# Substitutions in a nanobody against a Helicobacter plasmid stabilization protein

The target is a plasmid stabilization protein from Helicobacter.

Target sequence: MVVCYSSEFIEQLANIVSFIAQDNQTRADEFSSTLKQKIETIAQMPYRFRQNPILQDKNIRDLIYKGYVVVFAISQDTITILGIFKHNIWKPESLDNKT

Starting nanobody (VHH) binder, numbered sequentially along the chain: QVQLQESGGGLVQPGSSLRLSCAASGFLFLFFNMHWVRQAPGKGPEWVSIISDNGKRTNYATSVKGRFSISRDNPSKTLYLQMNSLRPEDSAVYYCARDYNADGPLGPVSIEHLYRGQGTQVTVSS

Co-folded model of the target and the binder:
């Protein structure tokens, strides 16, 4: 299986990396390189990742990384990385350990 | 903003070697396949080589295969072209170029609209 990055994902990631780089360029570089390594592992077992709860499509899965959600689509021979979004968590007061 | 800055060109004799460098900034270098293209005076641009985003896959134009070697260093955001056994027909301005997309097959692409730097002159005089 081949991993393909959408232009939307690249633009979203560039914004995140630029934000991190304002504070620490080394952290920005480590963020992008570590994320790419994790994304490249998706092809081994793409269905082990959770289904995206919003889209409810068994072929749309999430990779969680440092408070971000990477959404990807599984097709015949391709993993398409659709976007990266900050994990929006609405927290009832009984849920601790969430940011 | 995307910036590509080539260096390492010069005037050399046939059979010599040169190593070109390209410093990249303003984009996620790690995520792009990268190209070398060249343009001789009065001619259209010619695709030379491609390297994949992780550096593990490469391809070359037939005219340079076996003599040129493309490489990249992702931590320093730098692309290289090692040119060996240079010939007078290799004389051209050499451009580093970013692929259209962050993905795609490893082969010649339409080079007319690739983002490329200002180039570095290579002259092989005999």
């Amino acid at each position: 299986m081949v991993v393909c990055y959408s232009s939307e994902f690249i633009e979203q990631l560039a914004n995140i990396v630029s934000f991190i780089a304002q504070d620490n360029q080394t952290r920005a570089d480590e963020f992008s390189s570590t994320l790419k390594q994790k994304i490249e592992t998706i092809a081994q077992m793409p269905y082990r990742f959770r289904q995206n709860p919003i889209l409810q499509d068994k072929n749309i899965r999430d990779l969680i990384y440092k408070g971000y959600v990477v959404v990807f689509a599984i097709s015949q021979d391709t993993i398409t990385i659709l976007g990266i979004f900050k994990h929006n968590i609405w927290k009832p007061e009984s849920l601790d350990n969430k940011t | 903003q995307v910036q590509l800055q080539e260096s390492g060109g010069g005037l050399v004799q046939p059979g010599s070697s040169l190593r070109l460098s390209c410093a990249a900034s303003g984009f996620l270098f790690l995520f792009f396949n990268m190209h070398w293209v060249r343009q001789a005076p009065g001619k259209g641009p010619e695709w030379v080589s491609i390297i994949s985003d992780n550096g593990k896959r490469t391809n070359y134009a037939t005219s340079v295969k076996g003599r040129f070697s493309i490489s990249r260093d992702n931590p320093s955001k730098t692309l290289y072209l090692q040119m060996n056994s240079l010939r007078p027909e290799d004389s051209a301005v050499y451009y580093c170029a970013r692929d259209y997309n962050a993905d795609g097959p490893l082969g010649p692409v339409s080079i007319e609209h690739l983002y490329r730097g200002q180039g570095t002159q290579v002259t092989v005089s005999s």

All structures and binding effects described here are computed predictions, and none has been measured.

## D53Y

Our calculations indicate that binder substitution D53Y strongly disfavors complex formation relative to the starting design. D53, in CDR2, forms a salt bridge with target K36, whereas the tyrosine variant cannot be placed reliably on the target. Losing the negative charge is a likely cause, although the bulky ring may also fit poorly. The starting design remains the running best.

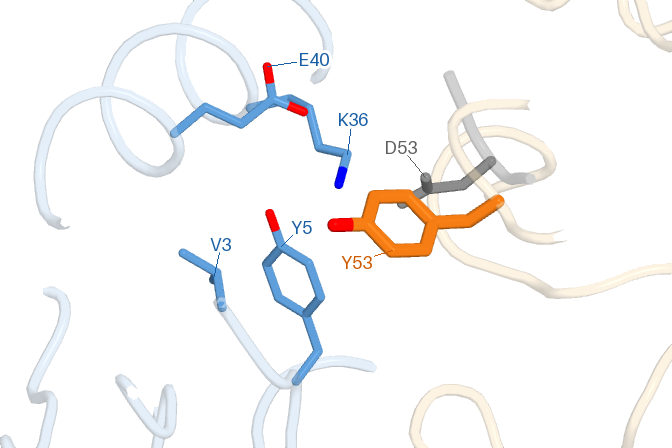
Binder substitution D53Y, with the old side chain in gray, the new one in orange, and target V3, Y5, K36 and E40 in blue. The close-ups each come from a single predicted structure, whose polar contacts are dashed; the description keeps to bonds found in a majority of the models.

## L30I and Y100K

With L30I and Y100K on the binder, predicted binding is up against the running best. In CDR1, L30 rests against S33 and K36 on a target helix, and isoleucine keeps these contacts while also reaching target S32. Binder position 100, in CDR3, makes no lasting contact as either tyrosine or lysine. The β-branched isoleucine may fit the helix better, but the two effects cannot be separated. Both substitutions are carried forward.

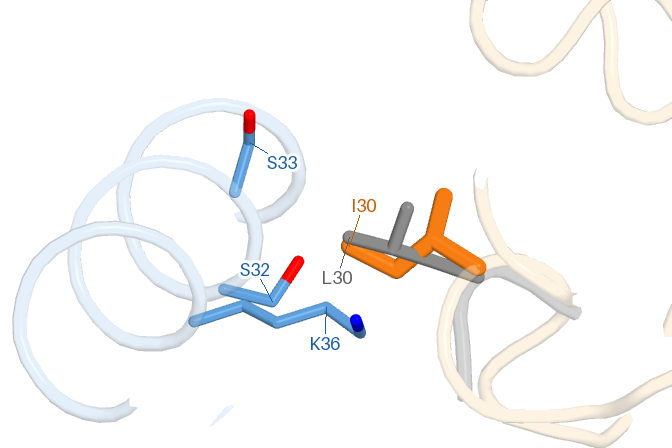
Binder substitution L30I beside target S32, S33 and K36.

## F31Y, D53Q and A102F

The model says that F31Y, D53Q and A102F together greatly weaken the interface. Binder F31, in CDR1, normally nestles among target Y5, F9, I10, L13 and K36, while A102, in CDR3, lies against target I10. The variant has no dependable bound arrangement. It adds a hydroxyl at a mostly nonpolar site, removes the charge that pairs with target K36 and greatly enlarges a small side chain, any of which could be responsible. None is retained.

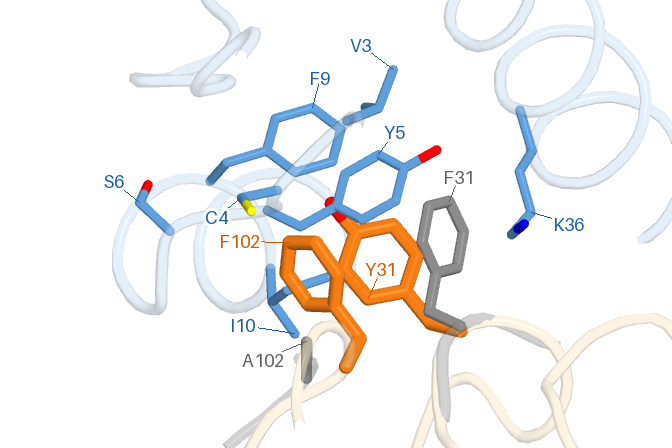
Binder substitutions F31Y and A102F laid onto the earlier design's pose, with target V3, C4, Y5, S6, F9, I10 and K36.

## L28T and I30Q

The takeaway for L28T with I30Q is that predicted binding deteriorates sharply. In the running best, CDR1 residue L28 covers a nonpolar helical patch formed by target L13, A14 and V17, and I30 lies along target S32, S33 and K36. The variant yields no convincing complex. Threonine is shorter than leucine and both new residues are polar, so a loss of hydrophobic packing is plausible. The pair is dropped.

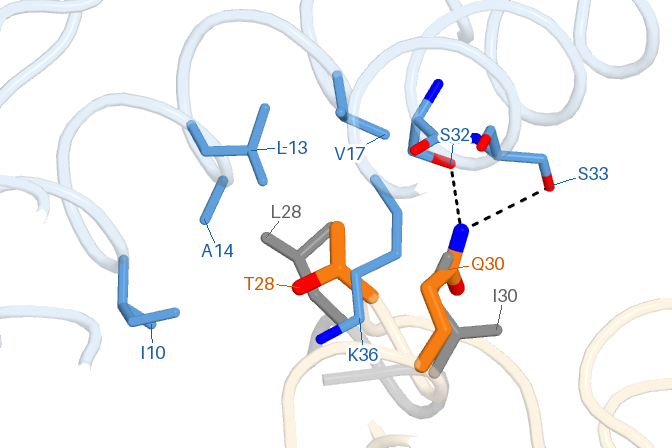
Binder substitutions L28T and I30Q with target I10, L13, A14, V17, S32, S33 and K36.

## F31M, F32I and D53N

F31M, F32I and D53N give a much worse predicted binder. Before substitution, F31 fills its largely nonpolar site, its CDR1 neighbor F32 leans on target I10, and D53 pairs with target K36. Afterward, the binding mode is uncertain. Methionine and isoleucine preserve hydrophobicity without a flat ring, and asparagine preserves size without charge, which suggests that aromatic shape, charge or both matter. The running best stands.

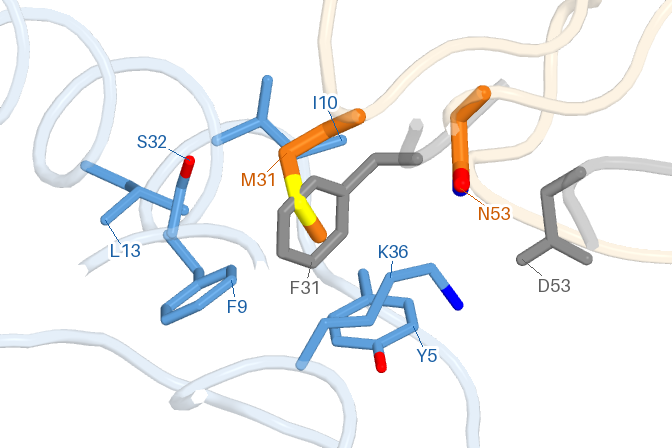
Binder substitutions F31M and D53N with target Y5, F9, I10, L13, S32 and K36.

## F31S

Calculations indicate that F31S strongly disfavors complex formation. This variant isolates the ring that links Y5 on a target strand to the helical residues F9, I10, L13 and K36. With serine, no reliable placement emerges. A small polar side chain presumably leaves this surface unfilled, which marks binder F31 as a likely anchor. Phenylalanine stays.

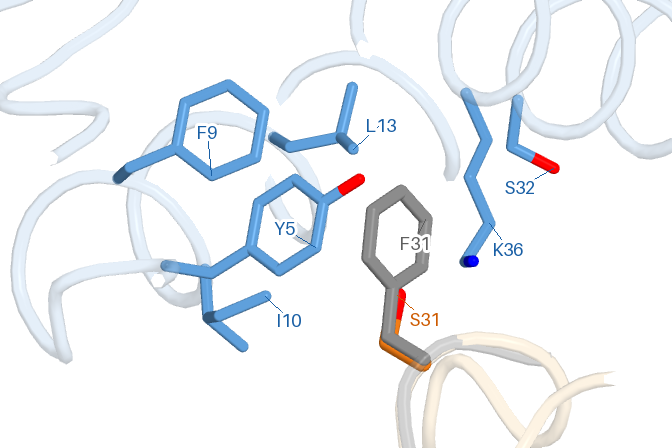
Binder substitution F31S laid onto the earlier design's pose, with target Y5, F9, I10, L13, S32 and K36.

## F32Y, D103P and I111V

With F32Y, D103P and I111V on the binder, modelled binding is about flat against the running best. Y32 only grazes target I10, where F32 makes fuller contact. In CDR3, D103 merely brushes target C4, whereas proline settles against target Y5. Position 111, also in CDR3, has no persistent contact before or after. A loss at position 32 may offset a gain at 103, or each change may matter little. The variant is not carried forward.

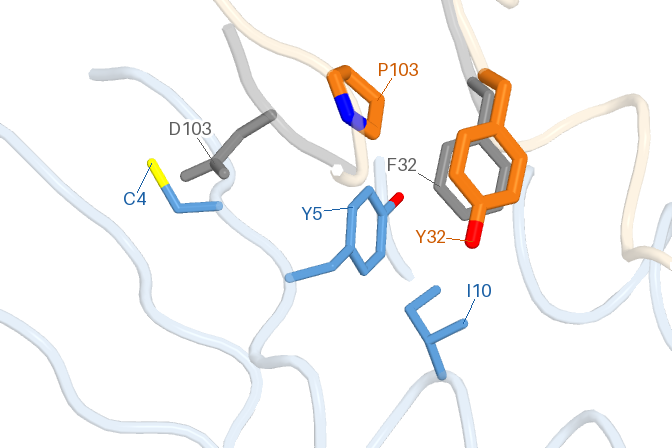
Binder substitutions D103P and F32Y with target C4, Y5 and I10.

## F31I and A102Y

According to the model, F31I with A102Y severely weakens the interface. Both original residues touch target I10, and the variant gives no trustworthy complex to inspect. Isoleucine may be unable to span the surface covered by the F31 ring, and tyrosine may be too large for position 102. Neither substitution is kept.

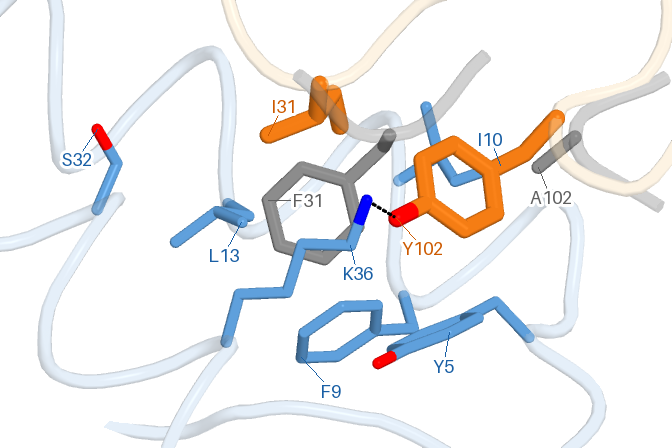
Binder substitutions F31I and A102Y with target Y5, F9, I10, L13, S32 and K36.

## L28D, I30N and D103E

For L28D, I30N and D103E, the upshot is that predicted binding deteriorates greatly. The helical contacts of binder L28 and I30 and the glancing contact of D103 give way to an ill-defined complex. Burying a carboxylate against target L13, A14 and V17 should be costly, because it would shed water without gaining a charged partner. The other substitutions may also contribute, and all are discarded.

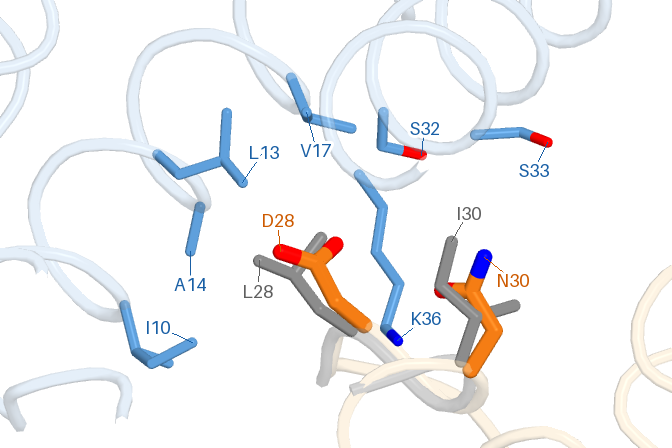
Binder substitutions L28D and I30N laid onto the earlier design's pose, with target I10, L13, A14, V17, S32, S33 and K36.

## A102L

A102L gives a better predicted binder. Alanine at this CDR3 position contacts target I10, and leucine extends the contact to target Y5. The longer aliphatic side chain probably buries more of this nonpolar surface. The earlier phenylalanine and tyrosine at position 102 both accompany changes at binder F31, so they establish no size limit. A102L joins the running best.

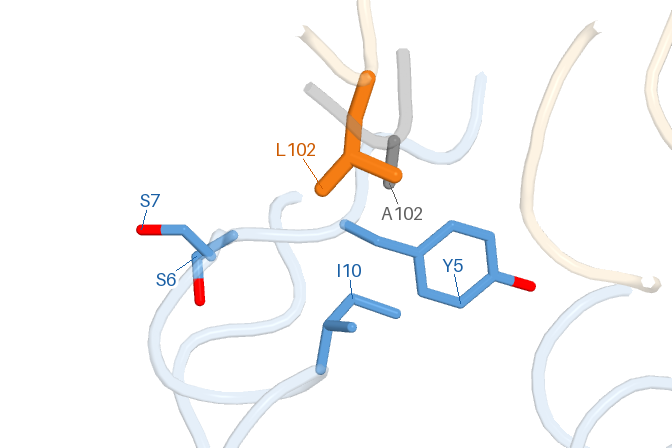
Binder substitution A102L beside target Y5, S6, S7 and I10.

## I30E

Our calculations indicate that I30E disfavors complex formation. Glutamate gains a hydrogen bond to target S32 and still lies against K36, but it loses the packing of isoleucine against target S32 and S33. No salt bridge with K36 appears despite the opposite charges. The hydrogen bond seems not to repay the lost packing and the cost of desolvating a carboxylate. I30 is retained.

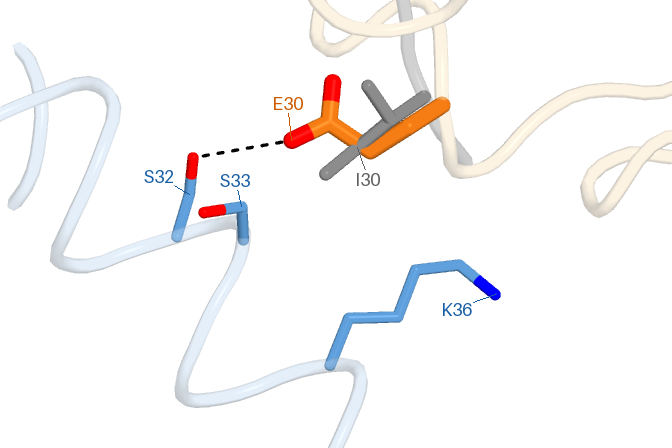
Binder substitution I30E beside target S32, S33 and K36.

## F31L, F32L and D103G

With F31L, F32L and D103G on the binder, computed binding is far down against the running best. Both CDR1 rings that meet target I10 are removed, and the binder no longer adopts a well-defined position. Leucine may be a poor stand-in for the broad face of F31, although the F32 replacement and the added flexibility of glycine could share the blame. The variant is set aside.

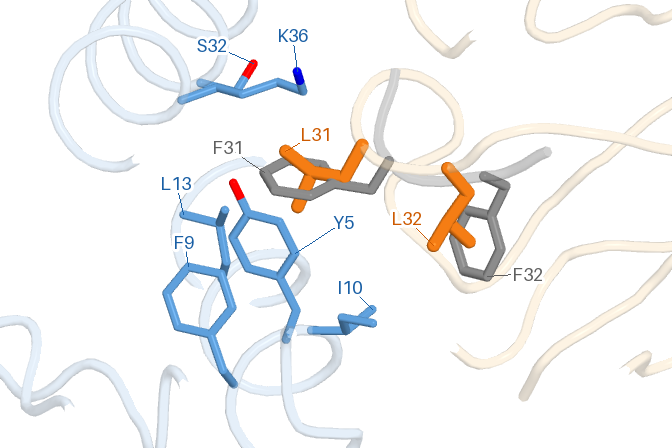
Binder substitutions F31L and F32L with target Y5, F9, I10, L13, S32 and K36.

## D103G

The model says that D103G alone weakens the interface. A faint contact between aspartate and target C4 becomes a faint one between glycine and target V3, so the contacts do not explain the decline. Glycine may loosen the loop without compensation in this L102 background. The running best keeps D103.

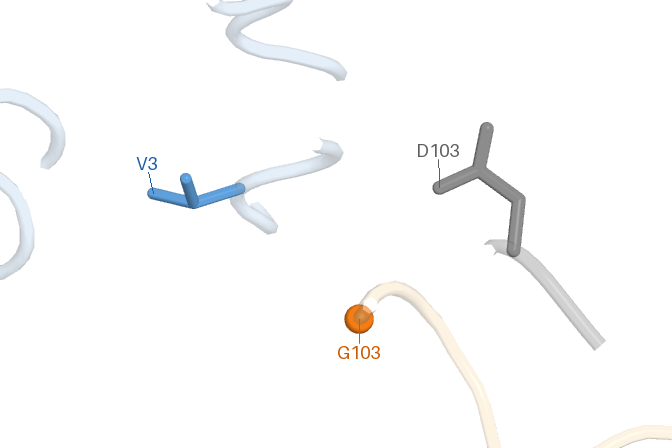
Binder substitution D103G near target V3, with the old binder laid onto the new pose.

## L102A, D103G and I111V

The takeaway for L102A, D103G and I111V together is that predicted binding improves. A102 keeps the contacts of leucine with target Y5 and I10 and adds a backbone-to-backbone hydrogen bond with Y5. G103 only skims target V3 and Y5, and V111 makes no sustained contact. Unchanged binder residues also gain: G104 forms a main-chain hydrogen bond with the backbone of target V3, N54 hydrogen bonds to target E40, and D53 adds packing against target K36.

These bonds suggest that CDR3 now aligns with the edge of the target strand. Because D103G alone is unfavorable, glycine may permit this alignment only alongside the smaller A102, V111 or both. No single substitution can take the credit, and all three are carried forward.

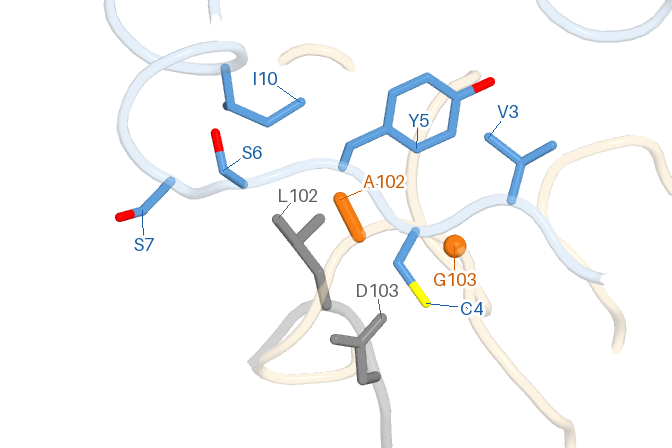
Binder substitutions L102A and D103G with target V3, C4, Y5, S6, S7 and I10.

## I30D and G104I

I30D and G104I make a far worse predicted binder. Where isoleucine lies along the helix, the short, charged D30 scarcely reaches target S33 and K36. I104 loses the backbone bond to target V3, and the bond between binder A102 and target Y5 also disappears. A β-branched residue may prevent the loop geometry that glycine allows, but both regions suffer and their shares are unknown. The running best is unchanged.

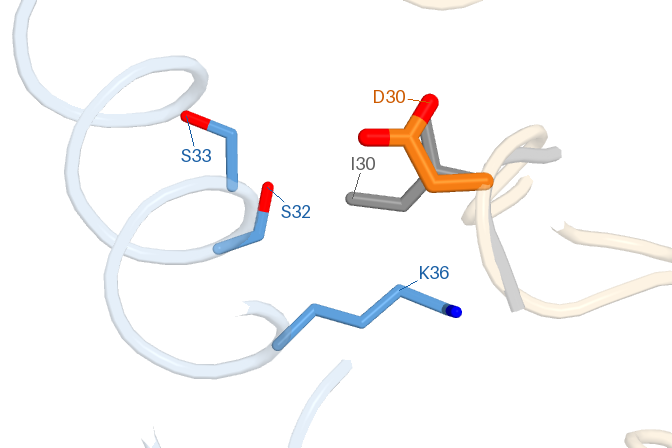
Binder substitution I30D beside target S32, S33 and K36.

## I30E and N33Y

Calculations indicate that I30E with N33Y strongly disfavors complex formation. E30 contacts target S33 and K36 and hydrogen bonds to the S33 backbone, but the contact with target S32 is lost. Binder position 33, in CDR1, engages the target steadily in neither form. Elsewhere, binder N54 loses its hydrogen bond to target E40. The result agrees with the earlier glutamate penalty, and tyrosine may add an indirect disturbance. Neither substitution is adopted.

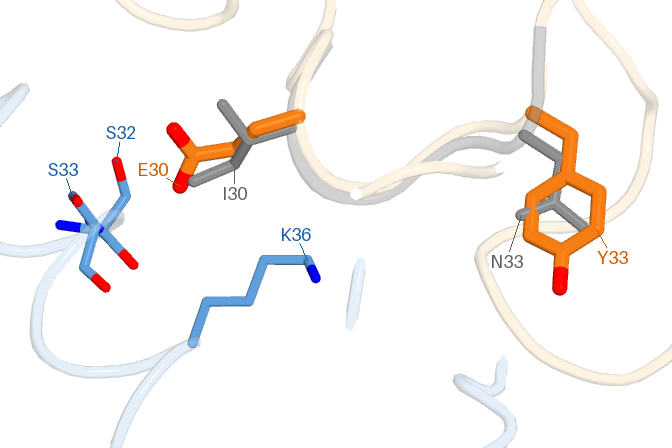
Binder substitutions I30E and N33Y with target S32, S33 and K36.

## L30I, Y100K, D103G and I111V combined

The best design overall differs from the start by L30I, Y100K, D103G and I111V, with position 102 back at alanine. Its predicted binding is far better than that of the starting design, and its interface is modelled with confidence.

Final sequence: QVQLQESGGGLVQPGSSLRLSCAASGFLFIFFNMHWVRQAPGKGPEWVSIISDNGKRTNYATSVKGRFSISRDNPSKTLYLQMNSLRPEDSAVYYCARDKNAGGPLGPVSVEHLYRGQGTQVTVSS

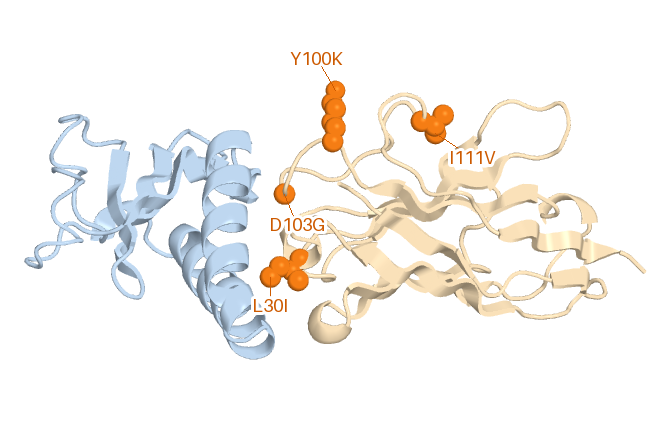
The whole final complex, with the target in pale blue, the binder in pale orange and the side chains that differ from the start as orange spheres.

## What the predictions favor

The predictions favor a hydrophobic CDR1 centered on phenylalanine at position 31, set among target Y5, F9, I10, L13 and K36. Every variant replacing it fares far worse, although only serine is tested alone. Around it, L28 covers target L13, A14 and V17, I30 follows target S32, S33 and K36, and an aromatic residue at 32 meets target I10.

Among polar contacts, they favor aspartate at binder position 53 opposite target K36, despite the nearby like charge of target E40. The best design also has N54 hydrogen bonded to E40 and a salt bridge from framework K77 to target D29, though neither binder position is varied.

In CDR3, they favor small residues at 102 to 104, which appear to allow backbone pairing with target V3 and Y5. These positions are best judged together: leucine at 102 helps beside D103, while glycine at 103 hurts beside that leucine. The predictions argue against replacing F31 or removing the charge at 53 and, on evidence mostly from combined substitutions, against polar or acidic residues at 28 and 30 and bulk at 104.